Mutating a nanobody against the LivF transporter ATPase

The target is LivF (LIV-I protein F), the ATPase component of a bacterial high-affinity branched-chain amino acid ABC transporter: MLKLDNINLYYGVIHALKNISLEVEQGEIVTLIGANGAGKTSTLRAISGLEPIKSGNITFKGSPLNKVPSNKIVSLGLSHVPEGRRVFPELTVMENLELGAYLRKDKAGIKQDLEIVFSKFPRLKEREKQAAGTLSGGEQQMLAIGRALMNRPEMLLLDEPSMGLAPLVVKDIFDTIVEINKSGTTVLLVEQNANMALAIAHRAYVLETGKMVTSGNAQDLLNDAAIKNAYLGE

The starting binder is a 118-residue nanobody: QVQLVESGGGLVQAGGSLRLSCVVSGSTIDDSIMGWYRQAPGKQRELVAAILASGKEYYVDSVKGRFTISKDNAKKTVYLQMNSLKPEDTADYFCNLQLDLYGDDEVWGQGTQVTVSS

In silico complex, binder last:
């Protein structure tokens, strides 16, 4: 479904992504883990058309993305939930969700999808008329994810959705990601919380300083002594 | 390179009207979210109104019924019709183009000042 083939990305003279290759098959949860500054966010931004690559190829469903504008990539069925929860704080929960359908014109389908989102995020339904700026950080993160689903993405890119959240909220976020994937959405998940990310993923890639250092089955990596020592706190 | 240029600001008495325009160069606006934001002295920039590709309009409560957002895709222009202006509407008004709702790929204009006298 998604393929990165030896992509390179620079910020001025800084070589931020160094010959990065990865694949995500349809129906998978794939996680990209590593420390801050390892290139995780830069990888998602390259895929989303928010940062140009210097070299290499990015393909989605067989079509090249290398020079496709970010708003056209979204119309291909690839949605990106960035770090930082990016809600419209002056608008209600309902209004924020409706904005997620900004490329759609099918009123009946949009209403159906609002109901589906509220079934996945019951806390958002309870607060549907509440201004998004008054939500907790966890509720804002749920809103950002729910808003991304309103465009019926075939693939969802998630940038550290658990960052800065309380443990029970983190569990809720990861449980929701699993449910979204079981409903047929392909997921690429960037996380610093390697334990939780590996526990739900099918496959993982490990980044250090812009380089892919290892990859494999997520459960194998979760049990790998070197990975446990470096990234899992053991 | 995408650029946004606002115009139409000025000084107006309370109860008056102004029409702001924002001309976009270097991109189409057909598939983007266009918005108007404002920033009063000493306050954070806040959303005023937004218009989607579908033409659906969103307004914050403080301007509902008084302000109307519209666009002309062929002229690459977004408008804000501001009626029944109040002194609290005094602010710098900024046009915003979001090329990707969930990313950092947005463009701002330099702003146009609106001053509403009592």

The site is mostly helices and loops. The nanobody's CDR2 lies against target Glu95, Glu98, Leu99 and Tyr102, while CDR3 reaches toward target Leu50, His80, Phe88 and Arg147. Numbering is sequential along each chain, with no antibody scheme, and both chains start with a Leu99 and a Tyr102. All structures and outcomes here are computed, and none has been confirmed by experiment. Each candidate is built on the best design so far, the incumbent.

The first candidate is S54M+L99T+Y102A. Binder Ser54 and Leu99 only graze the target, while binder Tyr102 rests against target His80, Pro82, Arg147 and Ala148, hydrogen bonding to the backbone of the latter two. Due to these mutations, the predicted interaction is undermined. No reliable pose emerges. Losing the ring is a plausible cause, though it is not tested alone.

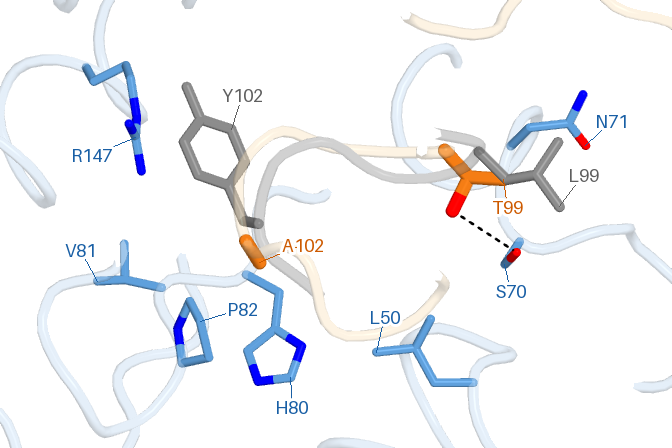
Y102A and L99T near target Ser70, His80 and Arg147, with old side chains gray, new ones orange and target residues blue. Here and below, any dashes link polar atoms that lie close in one sampled model; the text follows the consensus of the predictions, so the two can differ.

L101T+Y102H+G103D makes three consecutive CDR3 residues more polar. Binder Leu101 nestles among target Phe88, Leu99, Tyr102 and Arg147, and Gly103 makes only glancing contact. Introduced into the binder, the trio compromises predicted affinity. The complex is uncertain, perhaps because the loop has lost hydrophobic surface.

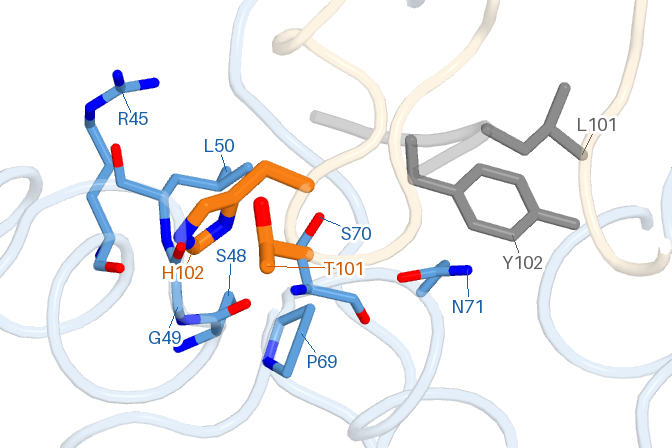
Y102H and L101T, laid onto the incumbent's pose, near target Ser48, Leu50 and Ser70.

S54R+Y102S+D105T changes the peripheral Ser54, the tyrosine beside target His80, and binder Asp105, which touches target Leu50 and hydrogen bonds to Ser70. Modelled affinity turns out lower. There is no dependable pose to inspect, but the missing ring is again a suspect.

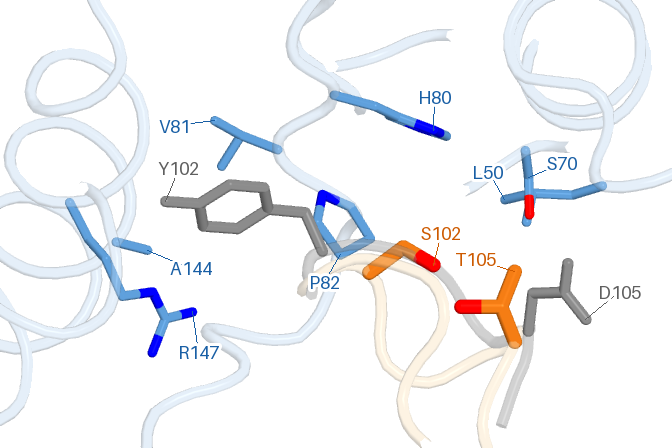
Y102S and D105T near target Leu50, Ser70 and His80.

L101W enlarges just the leucine that sits against target Phe88 and Leu99. Set against the incumbent, its predicted affinity comes out behind. The binder cannot be placed with confidence, and tryptophan may simply be too bulky here.

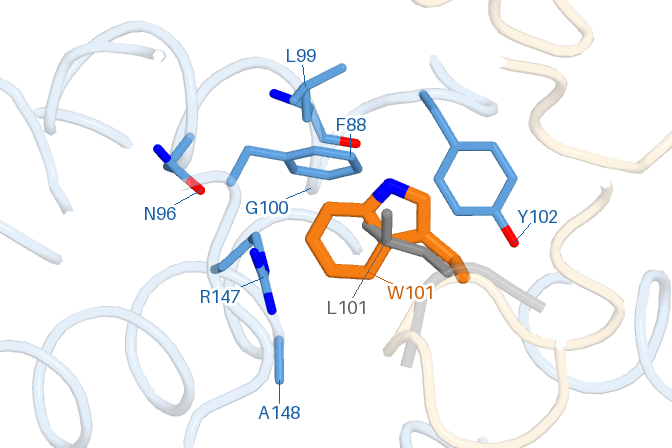
L101W among target Phe88, Leu99, Tyr102 and Arg147.

Next is D31L+L99D+Y102F, which removes binder Asp31's salt bridge to target Lys72, puts a charge near target Ser70 and Asn71, and strips the hydroxyl from binder Tyr102. Predicted affinity for the target worsens. Without a trustworthy structure, the three effects cannot be untangled.

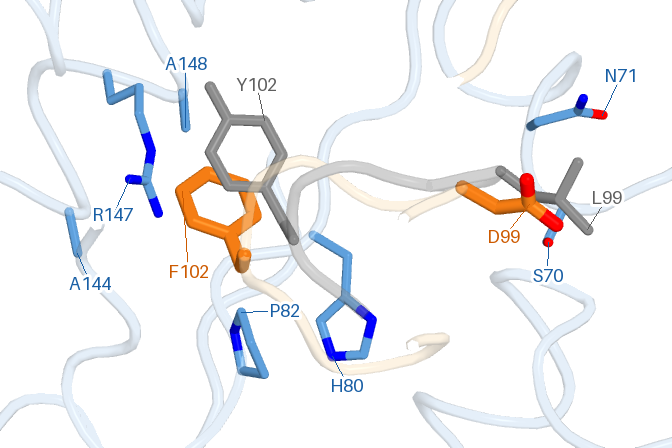
Y102F and L99D near target Ser70, Asn71, His80 and Arg147.

Y58R replaces a CDR2 ring that lies across target Glu95, Glu98 and Leu99. In this model, it appears to leave the nanobody worse at binding. No convincing pose forms. Arginine looks like a natural partner for two glutamates, but the patch may value a flat ring over an opposite charge.

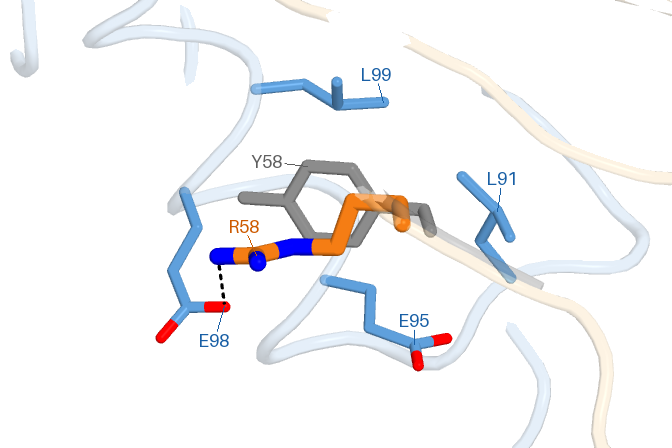
Y58R beside target Leu91, Glu95, Glu98 and Leu99.

L52M+Y59M+Y102R alters binder Leu52, which contacts target Leu99 and Tyr102, binder Tyr59, which brushes target Leu91, and the CDR3 tyrosine. With these mutations, the computed interaction is weakened and the pose is unresolved. One possible reason is repulsion between the new arginine and target Arg147.

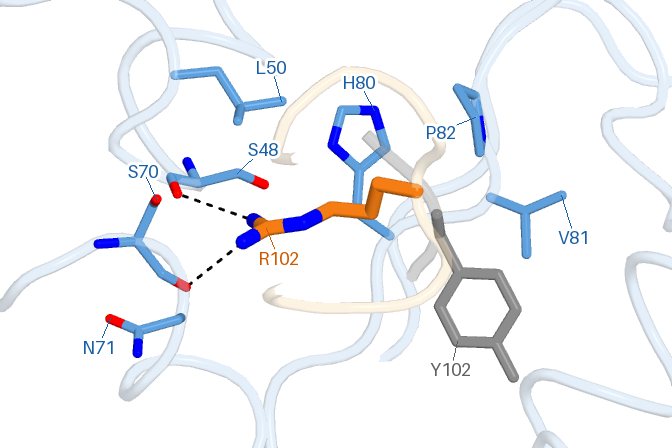
Y102R near target Leu50, His80 and Pro82.

Y58F takes the hydroxyl off the ring facing target Glu95, Glu98 and Leu99. Introducing it greatly improves predicted affinity, and this candidate becomes the incumbent. Phe58 keeps the same neighbors. Elsewhere, binder Asp31 gains a backbone hydrogen bond to target Asn71 and a salt bridge to Lys105, and binder Ala53 pairs backbones with target Tyr102. Framework Leu47 loses its contacts. The ring probably suits the leucine and the glutamates' carbon stems, where a hydroxyl may cost more to pull out of water than it repays.

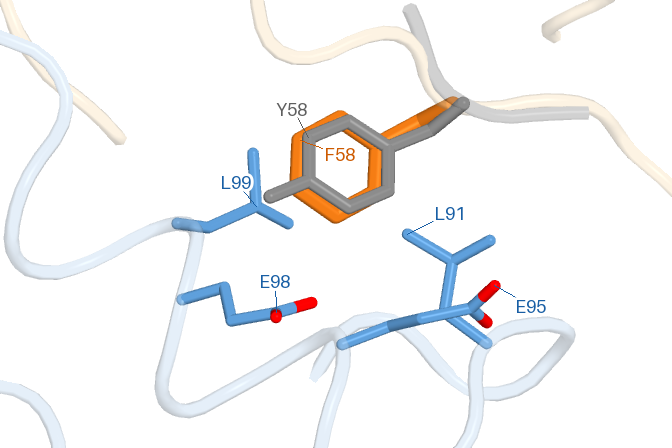
Y58F beside target Leu91, Glu95, Glu98 and Leu99.

D100N+Y102F+G103I returns to CDR3. In the incumbent, Asp100 touches target Leu50, Gly103 has no steady partner, and binder Tyr102 lies against target Pro82 while hydrogen bonding to Arg86 and Arg147. Predicted affinity turns out higher, and all three are carried forward.

The pose shifts. Phe102 settles among target Val74, Gly100, Tyr102, Arg147, Ala148 and Asn151. Asn100 hydrogen bonds to the backbone of target Ser70, and Ile103 covers target Leu50 and His80. Binder Leu47 regains contact, while Asp31 loses its recent bonds. Since Y102F also appeared in a losing candidate, its value may depend on the accompanying residues.

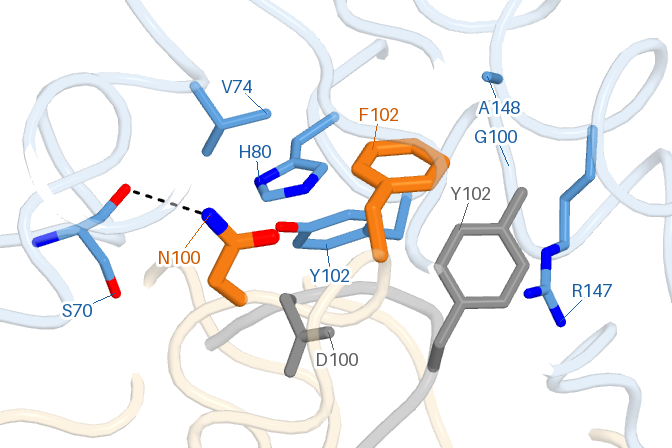
Y102F and D100N near target Ser70, Val74 and Arg147, with the old binder laid onto the new pose.

F58Y+L101M+F102W restores the hydroxyl near target Glu98, swaps the leucine against target Phe88, and enlarges the ring beside target Val74. Its computed affinity comes out far behind the incumbent's. Tyr58 gains a hydrogen bond to target Glu98, but Met101 loses target Phe88 and a backbone hydrogen bond to target Tyr102, and Trp102 loses target Arg147. The earlier single mutation suggests that Tyr58 bears some of the blame despite its new bond.

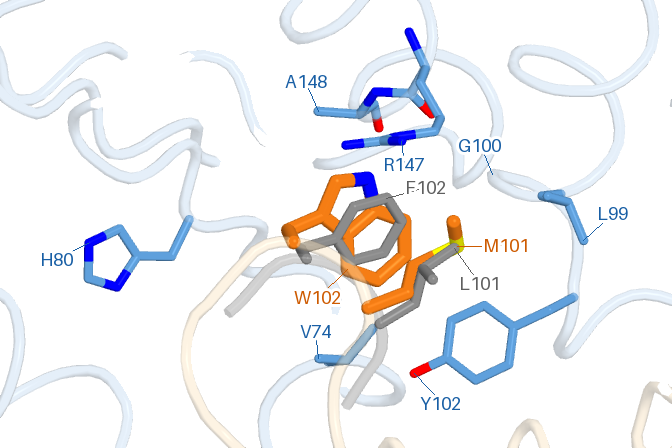
F102W and L101M near target Val74, Leu99, Tyr102 and Arg147.

Then comes M34V+A53G+D104G. Binder Met34 has no stable target contact, Ala53 skims target Tyr102, and Asp104 forms a salt bridge with target Arg86. Predicted affinity improves, making this the incumbent. Val34 still has no steady partner, and both glycines touch the target only lightly. The contacts do not explain the gain, though the salt bridge appears dispensable.

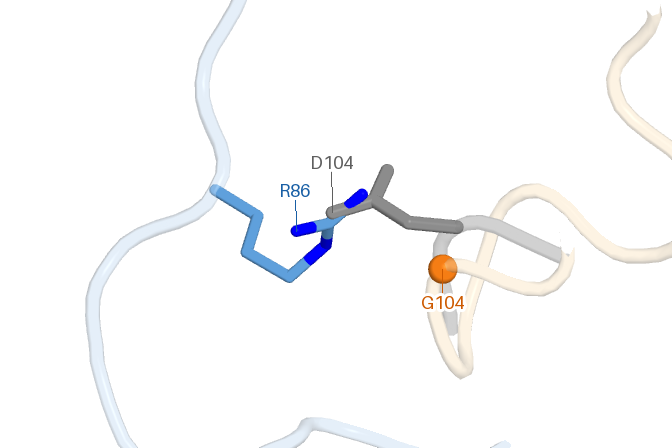
D104G beside target Arg86.

Y59W enlarges a residue at the fringe of target Leu91. In this model, it leaves the nanobody about equally good at binding, so the incumbent stays. Trp59 merely brushes target Leu91 and Glu95, probably too lightly to matter.

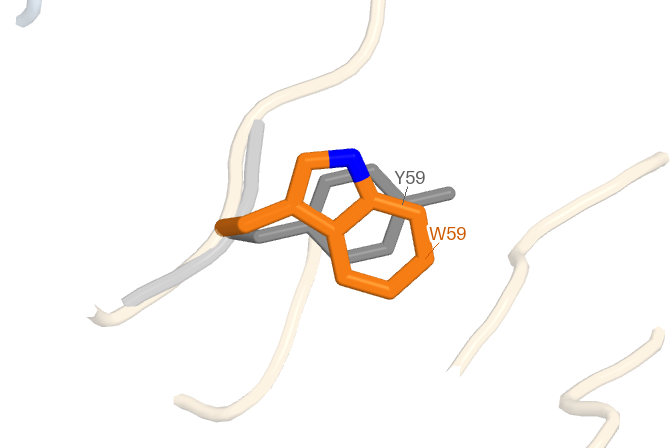
Y59W, with no target residue close enough to draw.

G53Y+K56Y+F58H reworks CDR2. Gly53 grazes target Tyr102 and Lys105, Lys56 grazes target Glu98, and Phe58 covers the patch around target Leu91 and Leu99. Due to these mutations, the predicted interaction is severely undermined. No credible pose results. The more polar histidine may suit the patch poorly, or the two tyrosines may crowd the interface.

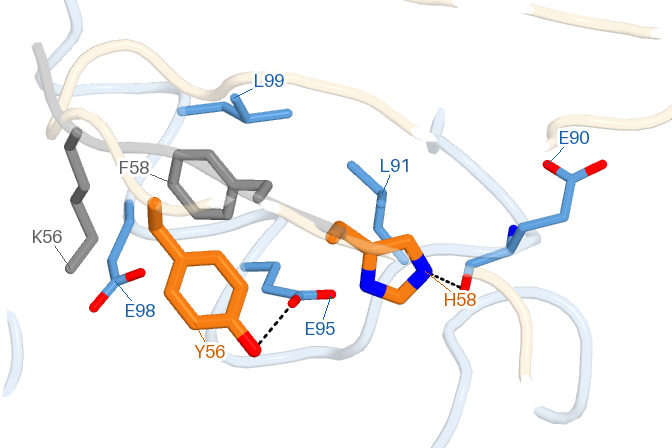
F58H and K56Y near target Leu91, Glu95, Glu98 and Leu99.

F102L+G104Y+D105M replaces the ring between target Val74 and Arg147, the glycine near target Arg86, and the aspartate bonded to target Ser70. Introduced together, they compromise expected affinity. Tyr104 gains a hydrogen bond to the backbone of target Arg86, but Leu102 reaches only target Ser79, Arg147 and Ala148. Met105 loses the Ser70 bond, and binder Asn100 loses its packing. Those losses probably outweigh the gain.

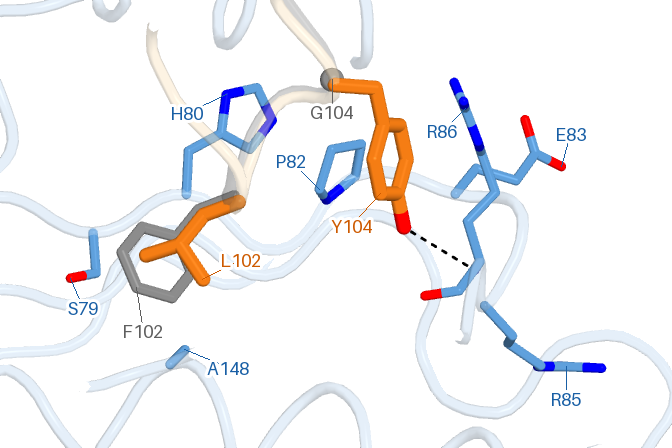
F102L and G104Y near target Ser79, Pro82, Arg86 and Ala148.

The best design overall carries M34V+A53G+Y58F+D100N+Y102F+G103I+D104G. It has a confidently modelled interface and is predicted to bind far better than the start: QVQLVESGGGLVQAGGSLRLSCVVSGSTIDDSIVGWYRQAPGKQRELVAAILGSGKEFYVDSVKGRFTISKDNAKKTVYLQMNSLKPEDTADYFCNLQLNLFIGDEVWGQGTQVTVSS

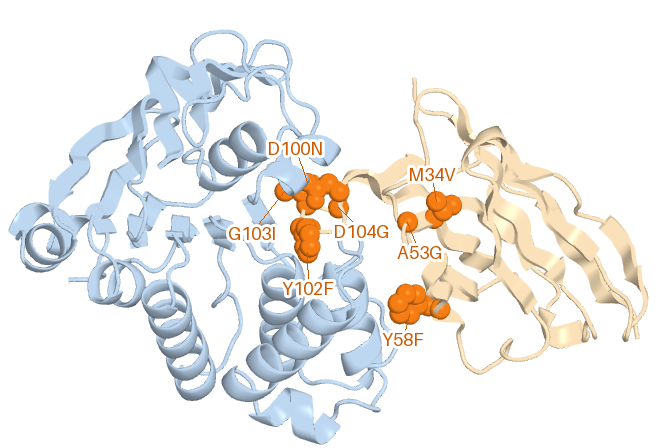
The final complex, with the target pale blue, the binder pale orange and the mutated side chains as orange spheres.

Against this target, the predictions favor hydrophobic side chains of moderate size. Binder Phe58 covers target Leu91, Leu99 and the adjoining glutamates, binder Leu101 fits against target Phe88, and binder Phe102 sits between target Val74 and Arg147. Binder Ile103 extends this surface to target Leu50 and His80, while Ile33 and Leu52 meet target Tyr102. Short polar residues, Asn100 and Asp105, supply hydrogen bonds to target Ser70.

Single mutations argue against tyrosine or arginine at binder position 58 and tryptophan at 101. Less directly, combined mutations argue against small, charged or oversized residues at 102. The predictions give little reason to trade a well-fitted hydrophobic side chain for an extra hydrogen bond or a complementary charge.